# Fitting a helical minibinder to a DUF1844 domain

The chemical problem at this site is how to cover greasy side chains while accommodating the charged ones around them. The target, a DUF1844 domain-containing protein from Actinomycetota, presents a largely helical surface where valine, isoleucine, phenylalanine and methionine lie close to glutamate and arginine. Every structure and outcome here is computed, so the effects are plausible predictions that no experiment has checked.

Target: MSDPDPMTDGPTEEEMRAYLESLRSAQPVEIIVQSFGILATASEVKLGREDARVLIDGMAALLDATEDRMPSEITERMRQTVSQLQLAQVQAERDEAAAGADTDTMREQPPPSQPQQQEQQSDAASRLWIPGRD

Starting binder: DEEEEESGEKISMEQLRNAVAQNELLLLLIKYLAKNHPGFDDEIDELEKILKEMEDAVDSVPPSDRDKFFKKLAALRIALRKLLKKIKKAQ

Structure prediction before any mutation:
């Protein structure tokens, strides 16, 4: 559960036994949430790469398989996390495609560069915010 | 050597959003595990209030403040983990 624990000499037999007992006594929701957090953070640092998509898909599958046996408040938040990462991955993939297009050549005229000042939280964000469920 | 964390582009908005999401999940787990331990309600409520304020603010954090905001999220995570340990010991 705590990954930043550097056990340079390795655990004693008593420490290992206590660890295994803690896993035995932990509720599944505790272990699943912690595993989900590792996947979420790894996905975030990998955004734009193909292996990030693998991890995000794994998170969705883990949630789908377990959500009916976990508290709904937790699974709803886990689903929001998956959705956020899916959108971020789509955006990161689009950013990489745009960067590759820039190095190829200048594309057609840029979209009319009339800044409508409201692009920070515009209605366009609400229309395009969640189109890539997949 | 790589501890020059002052480069402002180390912290992306996606890192901030993920840190908020992970703290929210941890808080929800804490609340679930503490259901039968009302002695933790005040501490849970305090941390929940702080986290909600950070959630409301995260998308408005200017780039120059992202490192400071991320450090606050990290401190909150430490507090949440300490609370989780207390709850597990009380069982």
């Amino acid at each position: 559960m705590s990954d930043p624990d550097p056990m340079t000499d390795g655990p004693t037999e008593e420490e290992m036994r206590a660890y295994l007992e803690s896993l035995r006594s932990a509720q599944p929701v505790e272990i699943i949430v912690q595993s989900f957090g590792i996947l979420a953070t790894a996905s975030e640092v990998k955004l734009g790469r193909e292996d990030a998509r693998v991890l995000i898909d794994g998170m969705a599958a883990l949630l789908d398989a377990t959500e009916d046996r976990m508290p709904s408040e937790i699974t709803e938040r886990m689903r929001q996390t998956v959705s956020q990462l899916q959108l971020a991955q789509v955006q990161a993939e689009r950013d990489e495609a745009a960067a590759g297009a820039d190095t190829d050549t200048m594309r057609e005229q840029p979209p009319p560069s009339q800044p409508q000042q409201q692009e920070q939280q515009s209605d366009a964000a609400s229309r395009l915010w969640i189109p890539g469920r997949d | 050597d790589e501890e020059e964390e002052e480069s402002g582009e180390k912290i992306s908005m996606e890192q901030l959003r993920n840190a908020v999401a992970q703290n929210e999940l941890l808080l929800l787990l804490i609340k679930y595990l503490a259901k039968n331990h009302p002695g933790f309600d005040d501490e849970i409520d305090e941390l929940e209030k702080i986290l909600k304020e950070m959630e409301d603010a995260v998308d408005s954090v200017p780039p120059s403040d992202r490192d400071k905001f991320f450090k606050k999220l990290a401190a909150l995570r430490i507090a949440l983990r300490k609370l989780l340990k207390k709850i597990k010991k009380a069982q």

The 91-residue binder lays its first helix along this surface, with K88 on its third helix reaching the target's E30. Each mutant is made from, and compared with, the best design so far, the incumbent. Mutated positions always belong to the binder.

## The middle of the first helix and its neighbours

The first mutant combines A to G at position 21 with E to R at position 55, on the second helix. Both original residues graze the target's R77, and the alanine also brushes T81 and Q84. The pair ranks about the same as the start and is not kept. The glycine retains only a faint contact with the target's R77, and the new arginine puts a like charge nearby, apparently at little net cost.

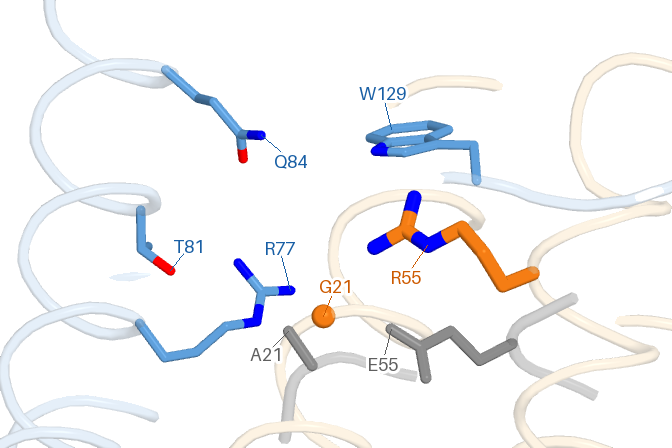
A to G at position 21 and E to R at position 55 near target R77, T81 and Q84, with old side chains gray, new ones orange and target residues blue. These views use one predicted model apiece and draw its polar contacts as dashes; the text goes by what most predictions agree on, which may be fewer bonds.

Next come L to F at position 25 and Y to F at position 32. The leucine rests against the target's F36, R77 and M78, while the tyrosine hydrogen-bonds to its Q27 and lies on V29 and P71. This is predicted to impair binding severely, and no reliable bound arrangement emerges. Crowding at 25 or the missing hydroxyl at 32 could be responsible.

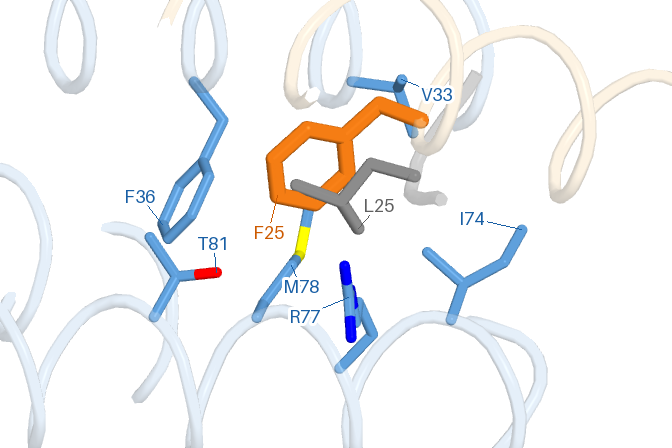
L to F at position 25, with target V33, F36, R77 and M78.

Another mutant makes L to I at position 26, which has no stable contact, and L to A at position 29, which sits on the target's V29, E30 and V33. It ranks far worse. The isoleucine just reaches the target's V33, the alanine only skims V29 and I74, and the binder shifts. Lost hydrophobic packing at 29 is the likely cause.

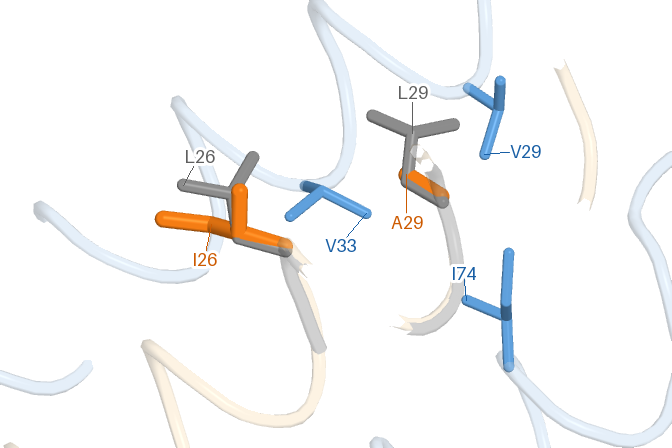
L to A at position 29 and L to I at position 26 near target V29, V33 and I74, with the old binder overlaid on the new pose.

E to M at position 14, L to Q at position 29 and R to L at position 81 arrive together. The glutamate leans on the target's L47, the arginine brushes its Q34, and the leucine covers the valine patch just described. The combination is expected to hurt. The methionine moves to the target's A88, position 81 loses touch, and the glutamine packs only against E30. A polar amide probably serves the valines poorly.

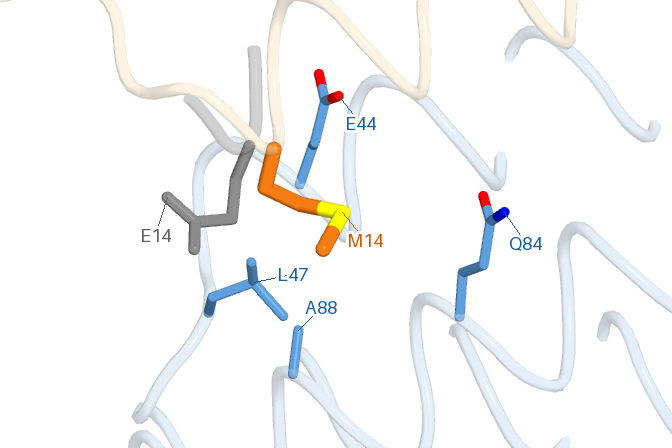
E to M at position 14, with target E44, L47 and A88.

With L to F at position 28 and L to R at position 84, the mutations replace a leucine nestled against the target's E73, I74 and R77 and another that grazes its Q34. The mutant ranks worse. The arginine finds no steady partner, the phenylalanine loses the target's I74, and binder L25 slips off target R77. The ring may be displacing the helix.

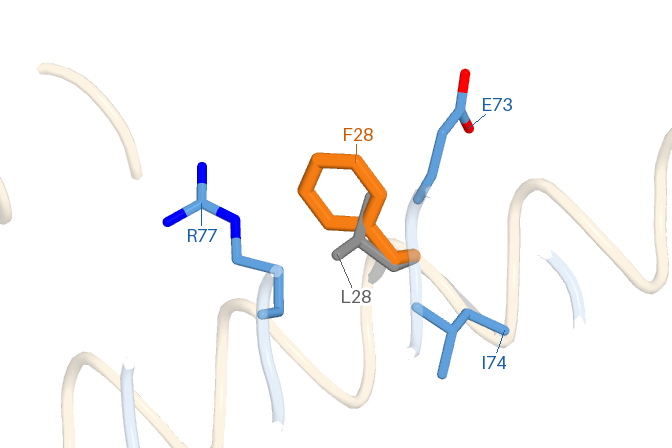
L to F at position 28 beside target E73, I74 and R77, with the old binder overlaid on the new pose.

E to D at position 24 shortens a side chain that packs against the target's R77 and forms a salt bridge with it. It is paired with L to F at position 25, over the target's F36 and M78. The predicted damage to binding is large, again with no dependable pose. Both mutants carrying this phenylalanine end that way, which suggests it is too bulky, though it is never tested alone.

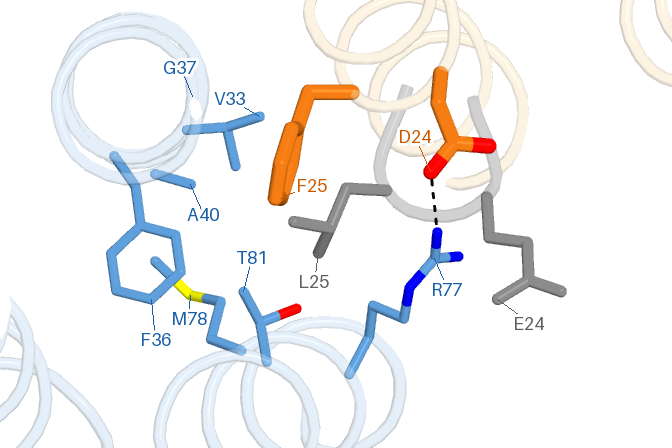
L to F at position 25 and E to D at position 24, with target F36, R77 and M78.

E to D at position 24 then appears with L to Y at position 28 and L to F at position 29, altering the partner of the target's R77 and the leucines over its I74 and V29. This ranks far worse. The aspartate keeps the salt bridge but not the packing, the tyrosine adds a hydrogen bond to the target's E73, and the phenylalanine loses V29. Contacts also rearrange back at binder positions 14 to 18, so the larger rings may be levering the helix out of place.

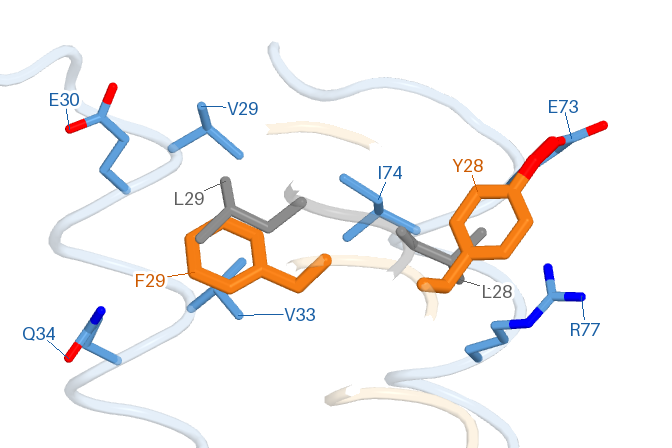
L to F at position 29 and L to Y at position 28, with target V29, V33, E73 and I74.

Farther along, Y to A at position 32 removes the ring touching the target's Q27, V29 and P71, and L to K at position 33 replaces a leucine lightly touching its Q27 and E30. These are expected to hurt badly. The alanine scarcely reaches the target's P71, the lysine only brushes Q27, and binder L29 loses target V33. The ring probably helps seat this end of the helix.

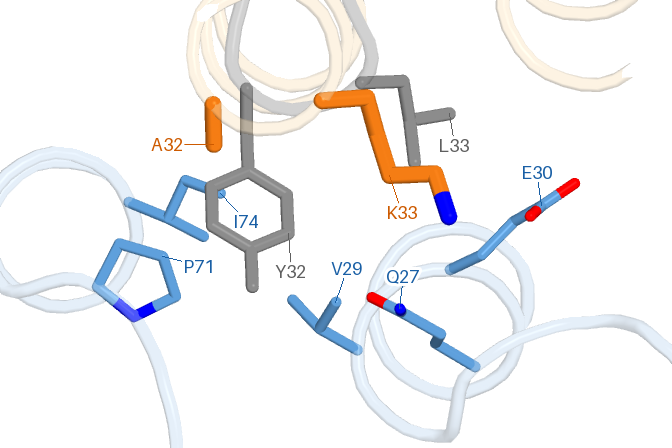
Y to A at position 32 and L to K at position 33, with target Q27, V29, E30 and P71.

## Around the target's V33, F36 and R77

L to V at position 25 trims the side chain against the target's F36, R77 and M78, while E to S at position 55 removes an acid that skims R77. The mutant ranks better, and both mutations enter the incumbent. The valine trades the target's F36 for V33, keeping R77 and M78, and the serine makes no steady contact. Binder L33 settles onto target E30 as binder K88 stops packing there. A compact, beta-branched residue may seat the helix better, although the serine could contribute.

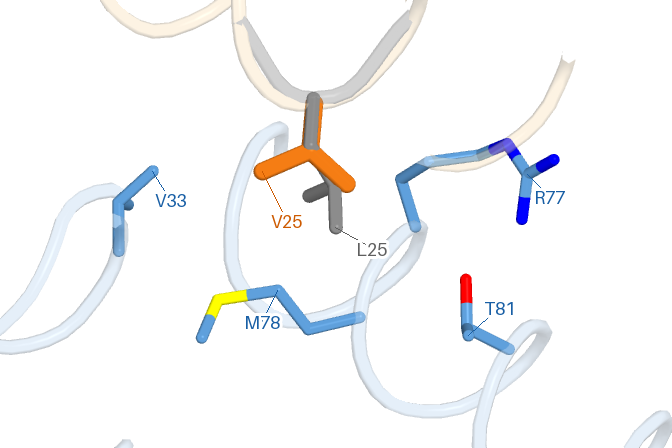
L to V at position 25 among target V33, R77 and M78, with the old binder overlaid on the new pose.

On this background come Q to L at position 22, which lightly touches the target's G37 and T41, and L to N at position 33, which now rests on its E30. Binding is predicted to be greatly impaired. The new leucine packs against the target's F36, G37 and A40, but the asparagine gives up E30 and merely grazes Q27. Either that loss or a wedging effect at 22 might outweigh the added packing.

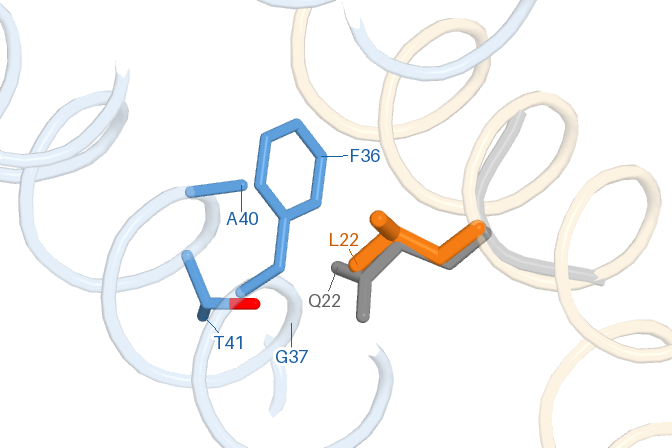
Q to L at position 22 against target F36, G37 and A40, with the old binder overlaid on the new pose.

E to L at position 9, which has no stable partner, accompanies L to V at position 29, over the target's V29, E30 and V33. The result ranks far worse. Position 9 stays out of contact, and the valine reaches the target's V33 and I74 but loses V29 and E30. As with alanine, it probably lacks the reach to cover this patch.

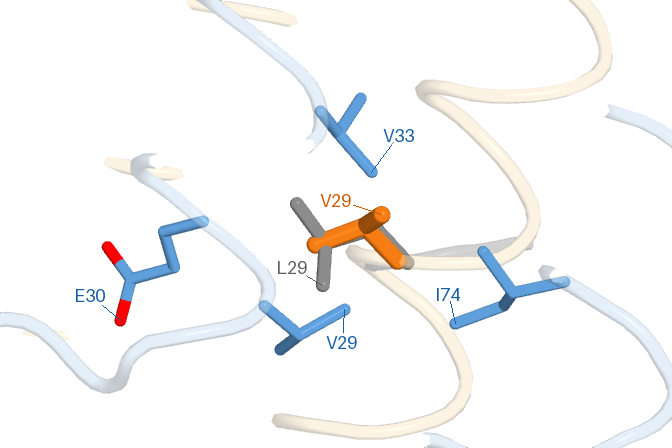
L to V at position 29 near target V29, E30, V33 and I74, with the old binder overlaid on the new pose.

G to R at position 8, also without a stable partner, is combined with V to I at position 25, against the target's V33, R77 and M78. This is predicted to improve binding, and both are carried forward. The isoleucine keeps the valine's contacts and recovers the target's F36, while binder N18 and K88 pick up packing on target A40 and E30. The extra carbon plausibly completes the fit, though the arginine, still out of contact, may matter indirectly.

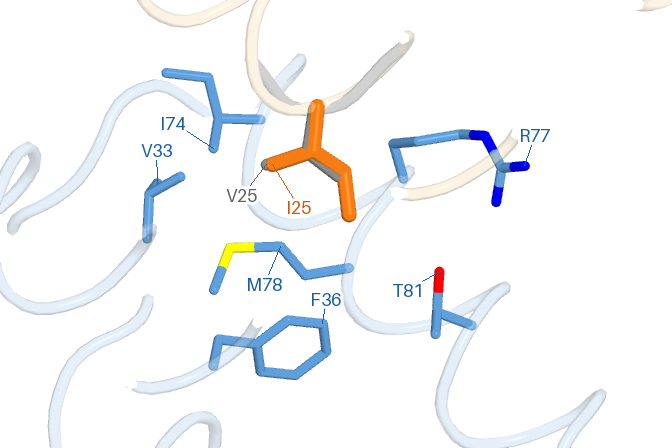
V to I at position 25 among target V33, F36, R77 and M78, with the old binder overlaid on the new pose.

The next mutant carries R to M at position 17, Q to Y at position 22 and L to H at position 28. The arginine has no steady contact, the glutamine skims the target's F36, G37, A40 and T81, and the leucine lies on its E73, I74 and R77. It is expected to hurt considerably. The methionine brushes the target's Q84, the tyrosine hydrogen-bonds to the V33 backbone, and the histidine bonds to R77 but abandons E73 and I74. The new bonds seemingly cannot repay the lost packing, which extends to binder E14 and N18.

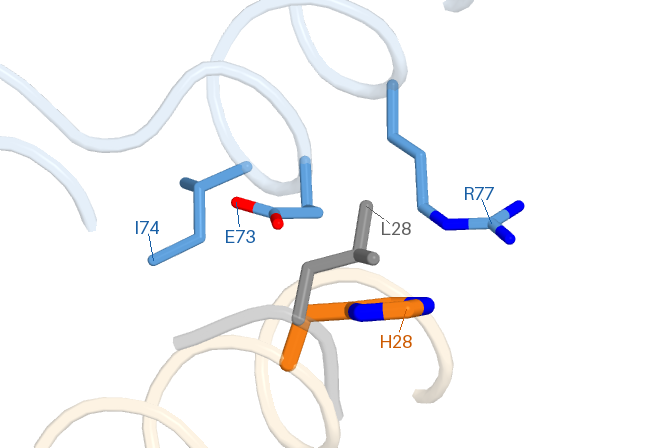
L to H at position 28, with target E73, I74 and R77.

## The polar contacts and the amino-terminal end

N to T at position 18 changes a residue that packs on the target's A40 and E44 and hydrogen-bonds to T41. With it, E to Q at position 24 neutralizes the partner of the target's R77. The mutant ranks worse. The threonine keeps only the target's E44, with binder Q22 now bonding to T41, and the new glutamine holds R77 by packing and a hydrogen bond. Losing either the charge pair or the asparagine's fit could explain the decline.

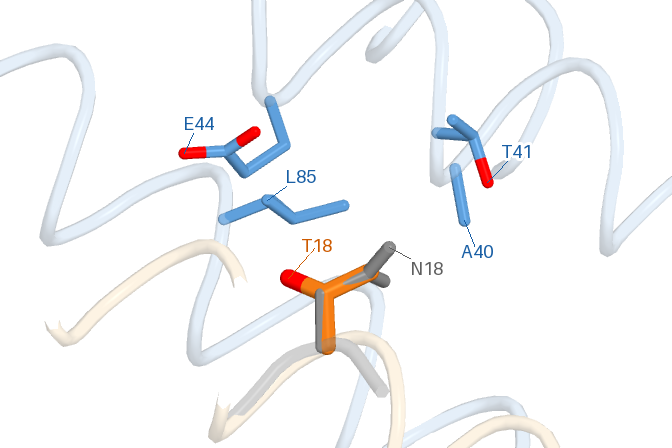
N to T at position 18, with target A40, T41 and E44.

E to Q at position 24, opposite the target's R77, is also tried with S to N at position 12, which hydrogen-bonds to its E44, and K to M at position 72, which makes no steady contact. This ranks far worse. The asparagine barely reaches the target's E44, the methionine stays clear, and the salt bridge again becomes a hydrogen bond. The recurrence suggests that charge matters at 24, without isolating it.

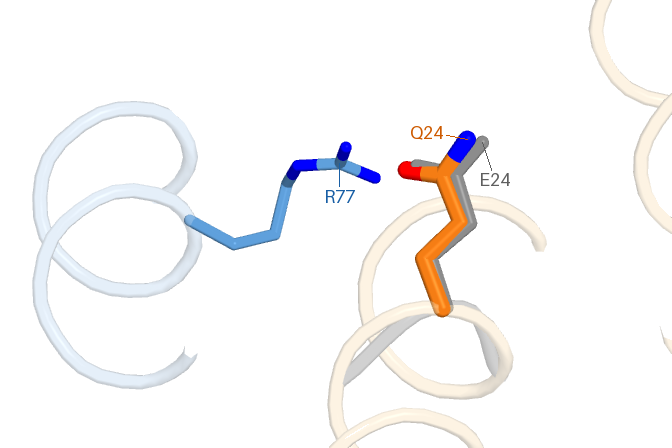
E to Q at position 24 beside target R77, with the old binder overlaid on the new pose.

K to R at position 10 and I to R at position 11 replace residues with no stable contacts, and A to G at position 21 removes a methyl that grazes the target's R77 and T81. The set is expected to help and becomes the incumbent. Binder R10 lies on target Q91 and forms a salt bridge with D95, binder R11 pairs with target E96, and binder S7 also bonds to D95. The glycine still only skims the target's R77. Engaging this acidic patch probably outweighs the contacts lost at binder Q15, N18 and K88, though no mutation is tested separately.

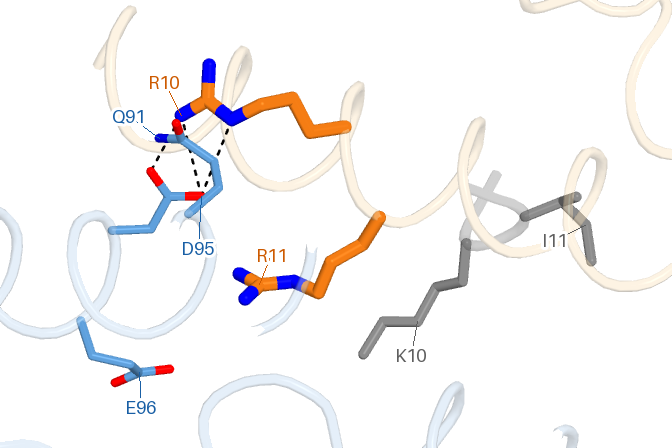
I to R at position 11 and K to R at position 10 near target Q91, D95 and E96, with the old binder overlaid on the new pose.

E to L at position 3 removes an acid near the target's similarly charged D102, and E to V at position 14 replaces one resting on its L47 and A88. No real change in binding is predicted, so the incumbent stays. The leucine brushes the target's D102 and the valine keeps both contacts. Any relief of repulsion may be offset by packing lost at binder N18 and L29.

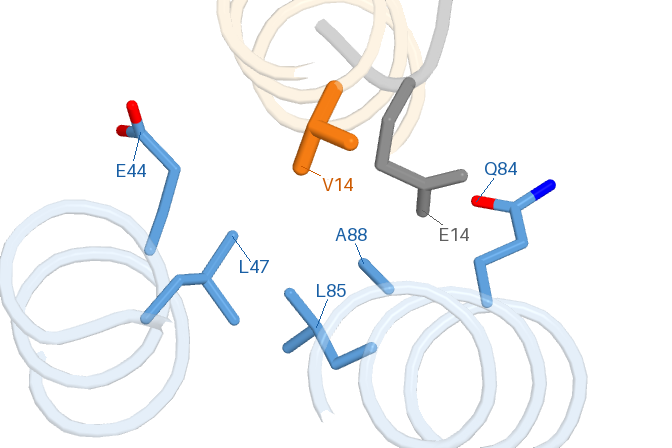
E to V at position 14, with target E44, L47 and A88.

## The whole interface

The best design ranks far better than the start and has a confidently predicted interface. It carries R8, R10, R11, G21, I25 and S55.

Final binder: DEEEEESRERRSMEQLRNAVGQNEILLLLIKYLAKNHPGFDDEIDELEKILKEMSDAVDSVPPSDRDKFFKKLAALRIALRKLLKKIKKAQ

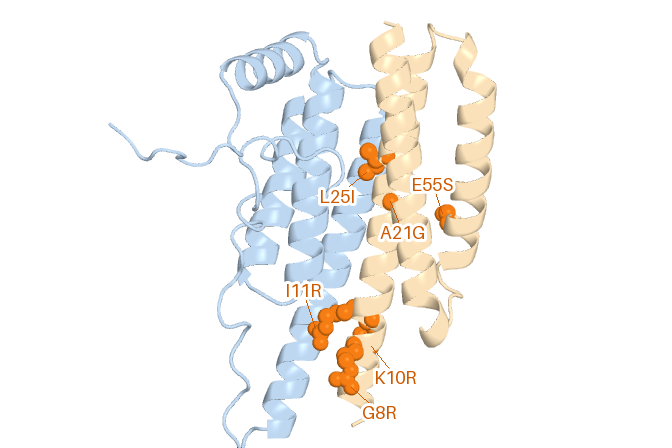
The final complex, with the target pale blue, the binder pale orange and side chains that differ from the start as orange spheres.

The predictions favor an aliphatic centre on the binder's first helix: isoleucine at 25 against the target's V33, F36, R77 and M78, and leucines at 28 and 29 over its I74, V29 and V33. Tyrosine at 32 and leucine at 33 extend that cover to the target's P71 and E30. Around this centre, they favor glutamate at 24 for the target's R77, asparagine at 18 near its A40 and E44, and arginines at 10 and 11 for its D95 and E96.

Since every mutant combines mutations, these preferences are inferences. On that footing, the predictions argue against aromatic rings at binder positions 25, 28 and 29, small or polar residues at 29, a shortened or neutralized acid at 24, and trading central packing for an extra hydrogen bond.